# A minibinder against a Cupriavidus antibiotic biosynthesis monooxygenase

The starting design is an 84-residue minibinder that lays its second, third and fourth strands against the target, an antibiotic biosynthesis monooxygenase from Cupriavidus. All structures and binding effects described here are predicted by a model, and none is an experimental finding.

Target sequence: MLAVVAQIKVKPGAEAEFEKVAAELVAASRQEKGCLEYTLWRTAETGLYAFTEKYRDADAVDAHRKSEHFRSIGKAMGAFMDGPPNVLRLSAI

Starting binder: MSEEEIEEIVEELKEELQELAESESDNVNKKLEREDGTTFQLKKQEGDYYFFFRDKKETTFDFADELEELAEAIEEAIEKLKSR

In silico complex, binder last:
């Protein structure tokens, strides 16, 4: 079982637009066979968000990374982002 | 921005790309910021590569597991600079 934590900082004022596009990514990702969890979180800092994701195995992570919805929606989110994401890939111990 | 300034940015980006590709670290972040606030960022993190470009009007963002897959995003950012 593998997990991902991705932090994204959003441009001031773009929060609602980001959340709308990111919700599409969440919904599509939850349809992936190997995706066990996909959640978008607000943090206490305005404009700072986190995704938490869980996958059955490395093949499931790879399928997500190569999916049309991830590549397309991921690029679209860039319009609202204030820099590249900070991503941690996690293995269960 | 002059053609000369654009050429300097392109050469600097090429150098940063080379360093990023040759780095043994799995966590590298290179940022080029101009006086006018125009920003380029190249990042290698956890087996992925990221390209981020921003000026006052637009952003370009792309992500790949191979650095070469970011070529279109980089070319797009250079075209935006030429139109300024």
């Amino acid at each position: 079982m593998l997990a991902v934590v991705a932090q994204i900082k959003v441009k001031p004022g773009a929060e609602a637009e980001f959340e709308k596009v990111a919700a599409e990514l969440v919904a599509a990702s939850r349809q992936e066979k190997g995706c066990l969890e996909y959640t978008l979180w607000r943090t206490a800092e305005t404009g700072l968000y986190a995704f938490t994701e869980k996958y059955r195995d490395a093949d499931a992570v790879d399928a997500h990374r190569k999916s049309e919805h991830f590549r397309s929606i991921g690029k679209a989110m860039g319009a609202f982002m204030d820099g590249p994401p900070n991503v941690l890939r996690l293995s269960a111990i | 921005m002059s053609e000369e300034e654009i050429e300097e940015i392109v050469e600097e980006l090429k150098e940063e790309l080379q360093e990023l590709a040759e780095s043994e670290s799995d966590n590298v972040n290179k940022k080029l910021e101009r006086e006018d606030g125009t920003t380029f960022q190249l990042k290698k993190q956890e087996g992925d590569y990221y390209f981020f470009f921003r000026d006052k009007k637009e952003t370009t963002f792309d992500f790949a597991d191979e650095l070469e897959e970011l070529a279109e995003a980089i070319e797009e950012a250079i075209e935006k600079l030429k139109s300024r």

At the centre, the binder's Gln41, Lys43, Tyr50, Phe52 and Phe61 gather around a target loop running from Met81 to Pro85. The binder's Gln45 and Glu46 hydrogen-bond to the following target strand at Val87 and Arg89, while its Phe63 rests against Phe70 in a target helix. Salt bridges line the rim. This design is the first lead, and each candidate makes one substitution in the current lead and is compared with it.

## The charged rim and the proline loop

Asp62Met leaves computed binding about level. The binder's Asp62 packs against the target's Lys75 and forms a salt bridge with it. Methionine keeps the packing without the charge, which suggests that this bridge contributes little. The lead is unchanged.

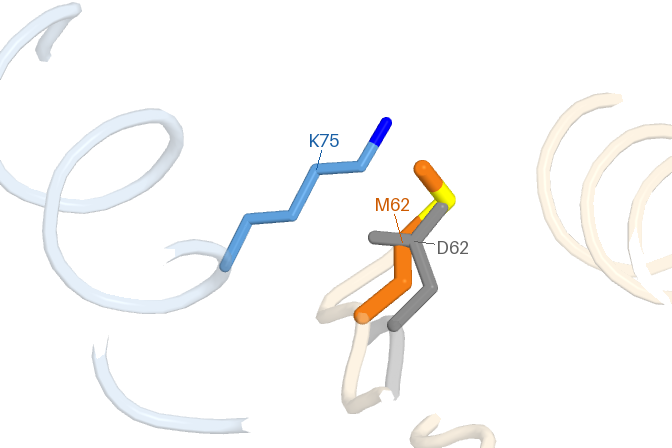
Asp62Met beside the target's Lys75, with the old side chain gray, the new one orange and target residues blue, as in all the close-ups. Dashes in these pictures mark polar contacts in a single prediction; the description keeps to bonds found in a majority of the models.

Asp48Pro is expected to make little difference. The binder's Asp48 forms salt bridges with the target's Arg65 and Arg89, whereas proline hardly reaches either. These bridges also appear dispensable, perhaps because water competes well for charges at the rim. The lead keeps aspartate.

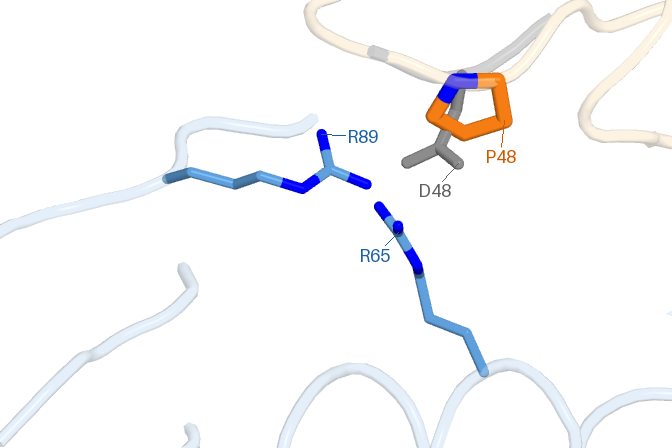
Asp48Pro with the target's Arg65 and Arg89.

With Asp48Glu, computed binding goes down. Glutamate preserves the bridges to the target's Arg65 and Arg89 and adds packing against both, but the binder's Phe61 loses touch with the target's Gly74 and Gly78. Since proline is tolerated, the extra length may be the difficulty, though the contacts do not settle this. The substitution is dropped.

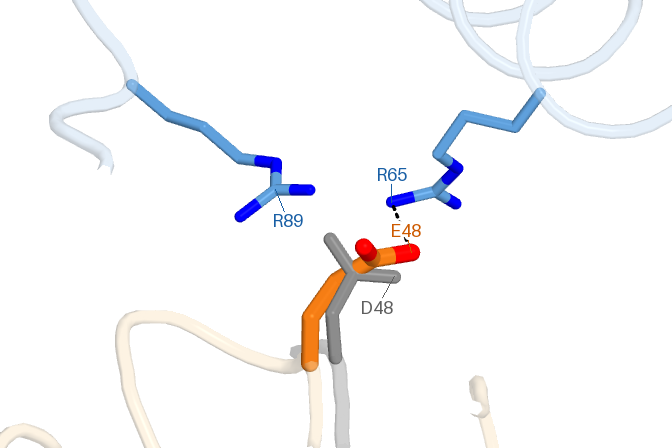
Asp48Glu with the target's Arg65 and Arg89.

Asp62Asn has no appreciable effect on computed binding. The neutral amide gives up the salt bridge and most of the contact with the target's Lys75. As with methionine, binder position 62 seems to manage without a charge, and the lead stays as it is.

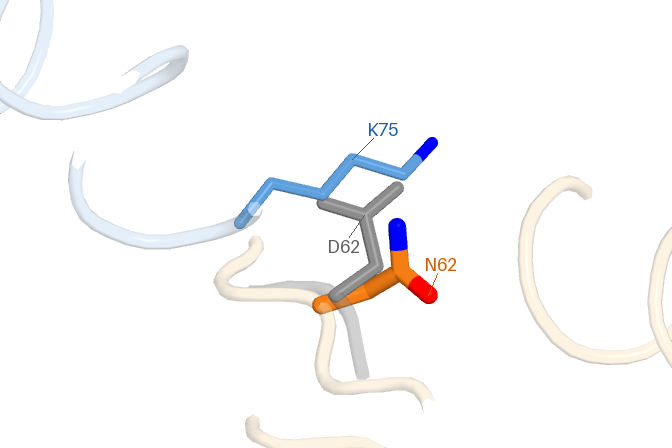
Asp62Asn beside the target's Lys75.

Lys43Arg is expected to help. Arginine keeps the lysine's hydrogen bond to the backbone of the target's Pro85 but no longer packs on Pro84. Elsewhere, the binder's Gln45 gains a backbone hydrogen bond to the target's Arg89, and its Thr59 gains contacts with Lys11 and Ala79, while some contacts around Pro85 to Val87 disappear. The benefit may come from this slight reseating. The candidate becomes the current lead.

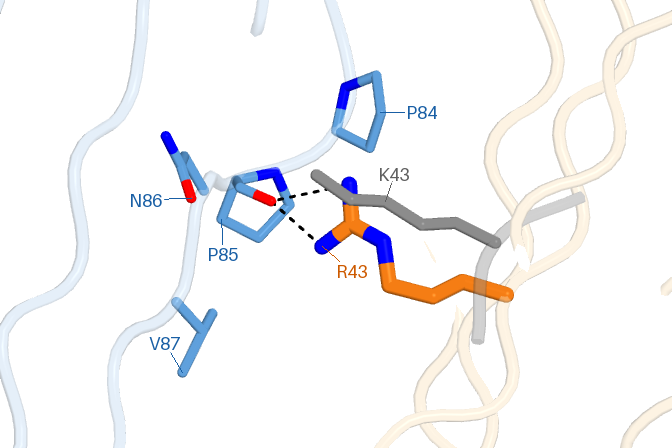
Lys43Arg with the target's Pro84, Pro85, Asn86 and Val87.

## The aromatic contacts and their polar neighbours

Computed binding goes down with Phe52Trp. The binder's Phe52 lies on the target's Met81, Gly83 and Pro84. Tryptophan retains the latter two but loses Met81, and the binder's Thr59 loses hydrogen bonds to the backbone of the target's Ala79 and Met81. The larger ring probably fits this loop less closely, and phenylalanine stays.

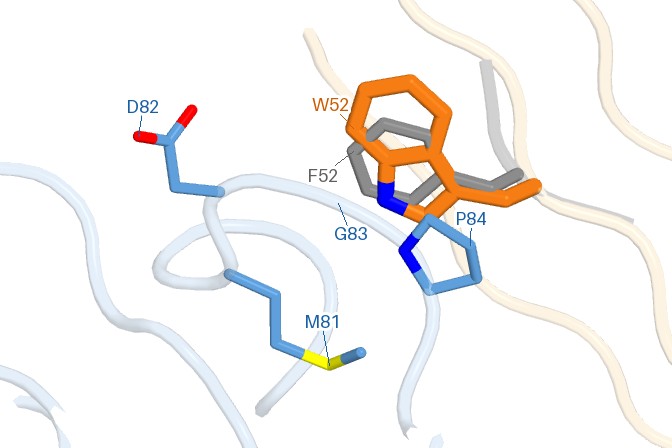
Phe52Trp with the target's Met81, Asp82, Gly83 and Pro84.

Phe63Glu is expected to hurt severely. In the current lead, the binder's Phe63 packs against the target's Arg65, Phe70 and Arg71, whereas the candidate cannot be placed on the target with confidence. Despite the nearby arginines, a carboxylate seems a poor replacement for a ring that covers nonpolar surface. It is not adopted.

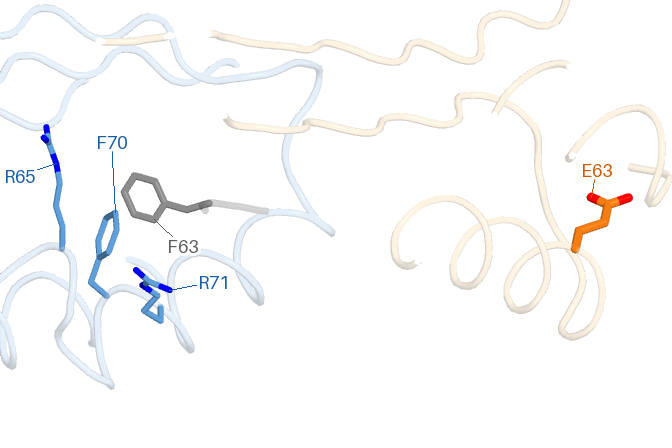
Phe63Glu laid onto the earlier design's pose, with the target's Arg65, Phe70 and Arg71.

Glu46Ala sends computed binding sharply down. The binder's Glu46 meets the target's Arg89 through a backbone hydrogen bond, packing and a salt bridge. Alanine keeps the hydrogen bond and packing but cannot pair with the charge, and the neighbouring Gln45 loses its backbone bond to Arg89. Unlike the bridges from binder position 48, this one appears important, so glutamate remains.

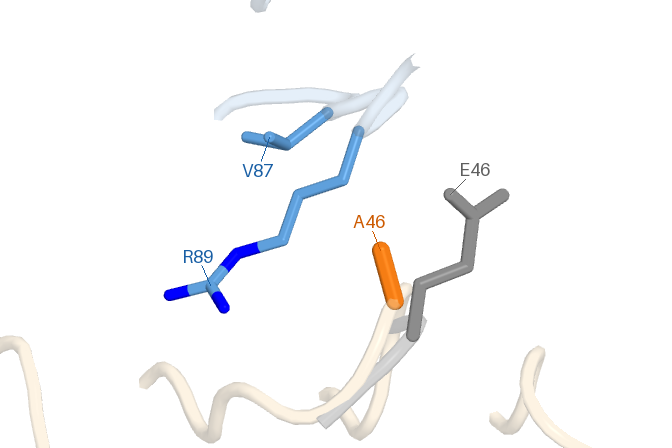
Glu46Ala with the target's Val87 and Arg89, the old binder laid onto the new pose.

Thr59Gly also carries a large predicted penalty. The binder's Thr59 packs against the target's Lys11 and hydrogen-bonds both to it and to the backbone of Gly78, Ala79 and Met81. Glycine only grazes this region. Threonine's hydroxyl plausibly secures the end of the target helix, and its branched shape suits a strand far better than flexible glycine does. The lead retains it.

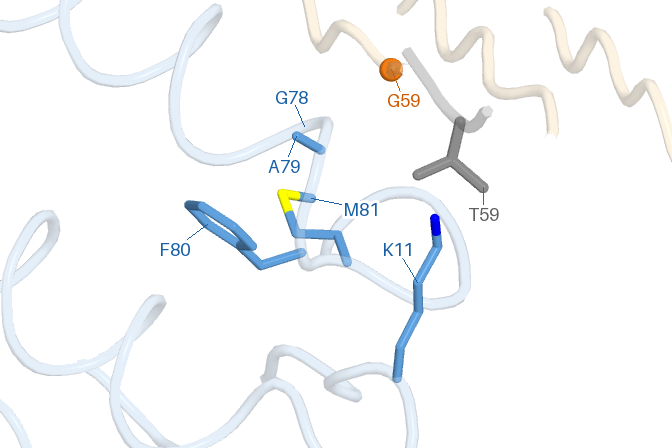
Thr59Gly with the target's Lys11, Gly78, Ala79, Phe80 and Met81.

With Phe52Gln, computed binding goes down steeply. Glutamine hydrogen-bonds to the backbone of the target's Met81 and Gly83, but gives up the ring's packing on Met81 and Pro84. The new polar bonds apparently cannot repay the lost nonpolar contact. Both replacements tried here lose the packing on Met81, and neither is kept.

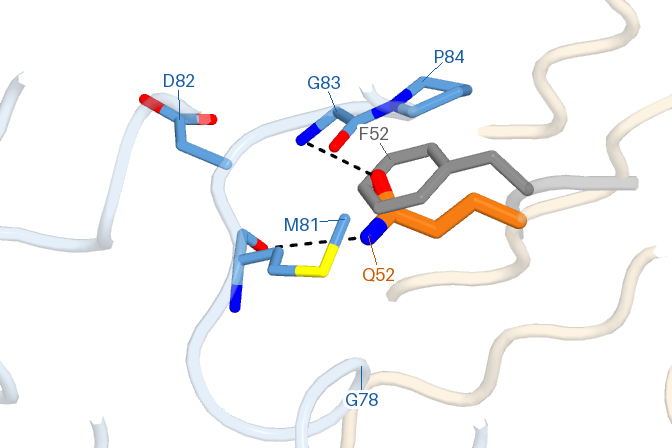
Phe52Gln with the target's Gly78, Met81, Asp82, Gly83 and Pro84.

Gln45Ala is expected to hurt badly. The binder's Gln45 hydrogen-bonds to the backbone of the target's Val87 and, through its own backbone, to Arg89. With alanine, no reliable binding arrangement emerges. The amide may help align the binder with this target strand, and it stays in the lead.

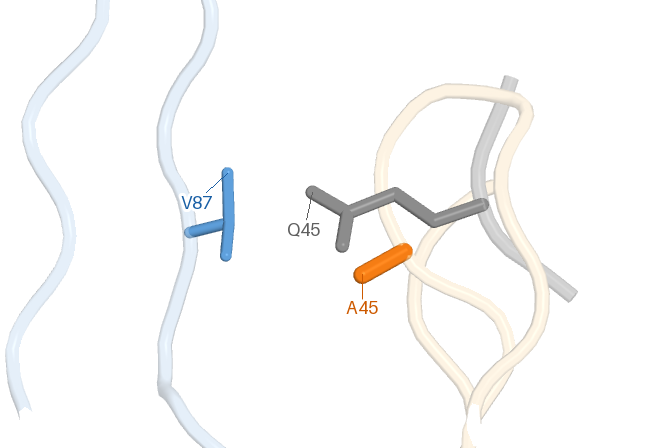
Gln45Ala beside the target's Val87.

Phe63Asp drives computed binding far down. The ring that packs on the target's Arg65, Phe70 and Arg71 gives way to a short acid, and the position of the binder becomes uncertain. As with glutamate, loss of the broad nonpolar face is the likely cause. The candidate is set aside.

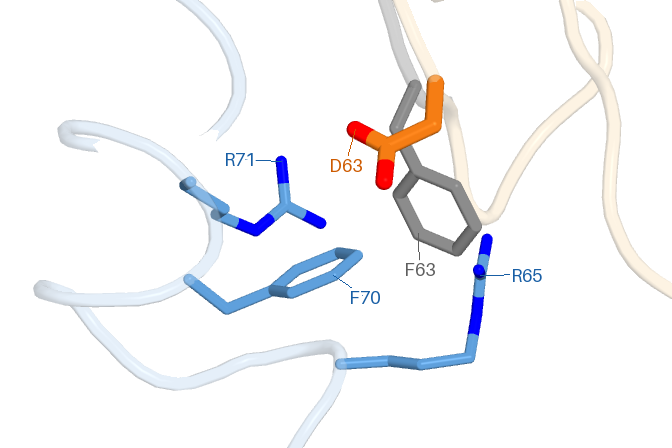
Phe63Asp with the target's Arg65, Phe70 and Arg71.

Phe63Tyr is expected to hurt, though less than the acids. Tyrosine still packs on the target's Arg65, Phe70 and Arg71, while the binder's Gln45 loses its backbone bond to Arg89. The local contacts do not explain the decline, but the added hydroxyl may be awkward to accommodate. Phenylalanine remains.

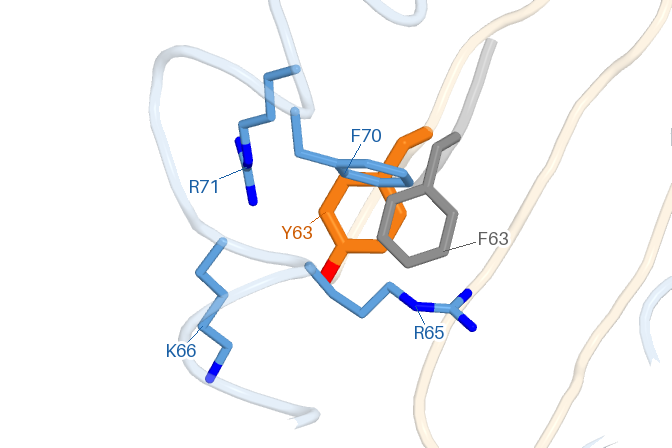
Phe63Tyr with the target's Arg65, Lys66, Phe70 and Arg71.

## The helix-facing loop and the second strand

With Asp65Gln, computed binding goes up markedly. In the current lead, the binder's Asp65 forms a salt bridge with the target's Arg71, and in the starting design it lies close to the like charge of the target's Asp62. Glutamine hydrogen-bonds to both residues and packs against the target's Lys66. A neutral amide can donate and accept hydrogen bonds, which plausibly suits this patch of mixed charge. The candidate, which also carries Arg43, becomes the current lead.

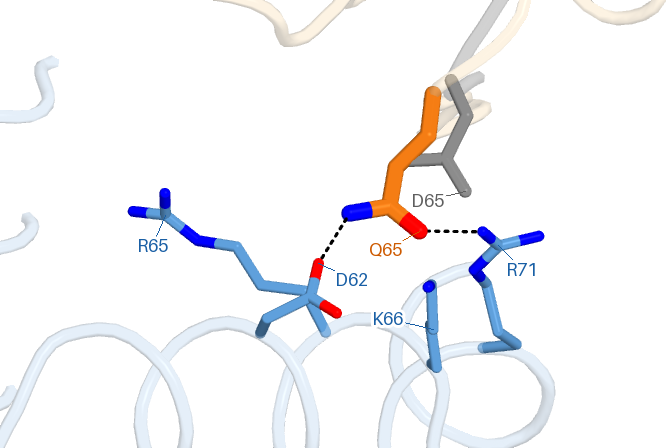
Asp65Gln with the target's Asp62, Arg65, Lys66 and Arg71.

Gln45Met is expected to do substantial harm. Methionine is about as long as glutamine but lacks the amide for hydrogen bonding to the backbone of the target's Val87, and the model finds no dependable placement. Together with the alanine result, this suggests that the polar tip matters more than bulk. Glutamine is retained.

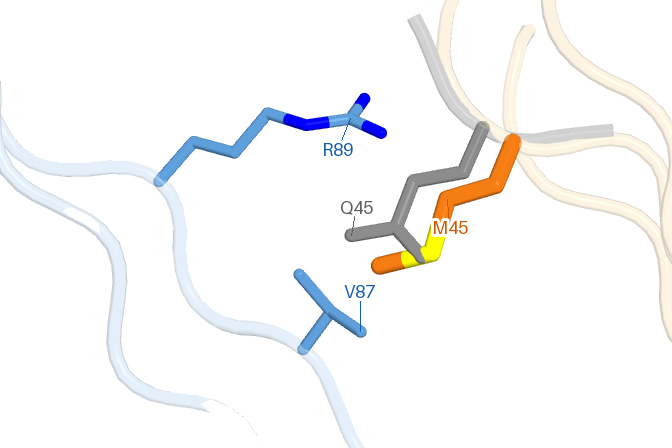
Gln45Met with the target's Val87 and Arg89.

Computed binding goes down heavily with Gln65His. Histidine packs against the target's Arg65 and Lys66 but loses glutamine's hydrogen bonds to the target's Asp62 and Arg71. The binder's Glu46 also loses its bridge to Arg89. Removing the acid from this position thus seems insufficient without the amide's reach and geometry. The lead keeps Gln65.

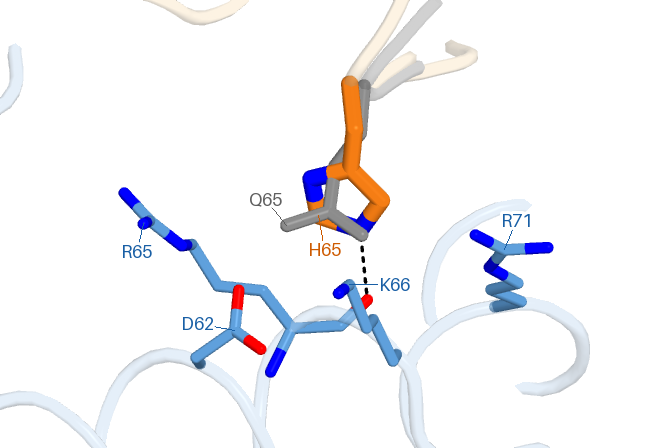
Gln65His with the target's Asp62, Arg65, Lys66 and Arg71.

Gln41Ile is expected to hurt greatly. Both side chains pack on the target's Pro84, and the only contact lost is the packing of the binder's Asp48 on the target's Arg65. The contacts leave so large a decline unexplained, and the substitution is not carried forward.

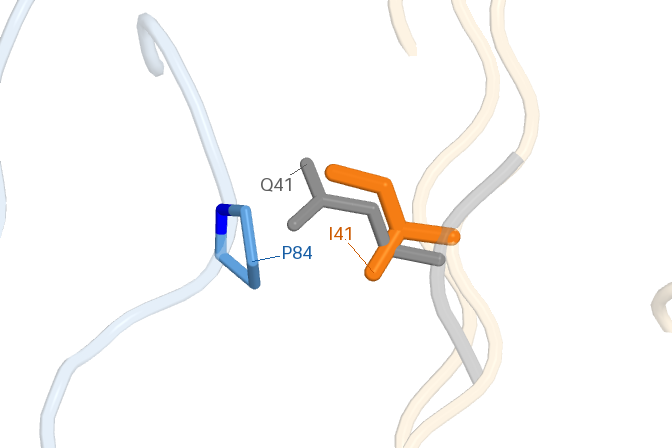
Gln41Ile beside the target's Pro84.

## The assembled complex

The best design overall combines Lys43Arg and Asp65Gln. Its computed binding is far above that of the starting design, and its interface is predicted with confidence.

Final binder: MSEEEIEEIVEELKEELQELAESESDNVNKKLEREDGTTFQLRKQEGDYYFFFRDKKETTFDFAQELEELAEAIEEAIEKLKSR

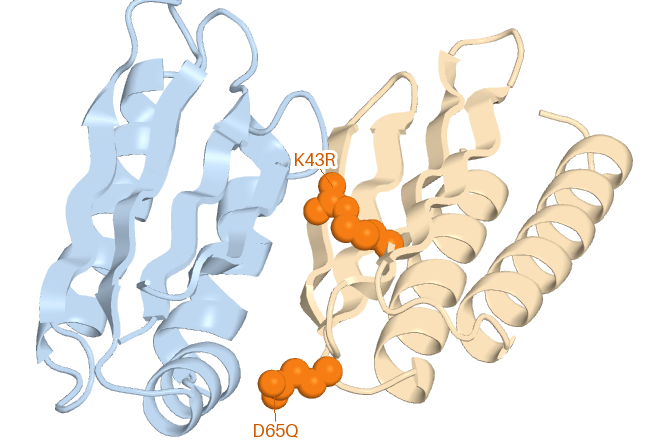
The whole final complex, with the target pale blue, the binder pale orange and the side chains that differ from the start as orange spheres.

## What the target wants

The predictions favor phenylalanine at binder position 52, over the target's Met81 to Pro84, and at position 63, against the target's Arg65, Phe70 and Arg71. Tryptophan or glutamine at the first, and tyrosine or an acid at the second, are best avoided.

Around these rings, they favor well-placed hydrogen bonds. The binder's Arg43 and Gln45 address the target backbone at Pro85 and Val87, its Thr59 meets Lys11 and the backbone around Gly78, and its Gln65 spans the target's Asp62 and Arg71. Alanine or methionine at 45, glycine at 59, and aspartate or histidine at 65 all give weaker predicted binding. Glutamine is also preferred to isoleucine at 41, for unclear reasons.

Salt bridges differ in their modelled value. The binder's Glu46 is worth keeping opposite the target's Arg89, whereas binder positions 48 and 62 can give up their charges at little cost, although lengthening Asp48 to glutamate is disfavored.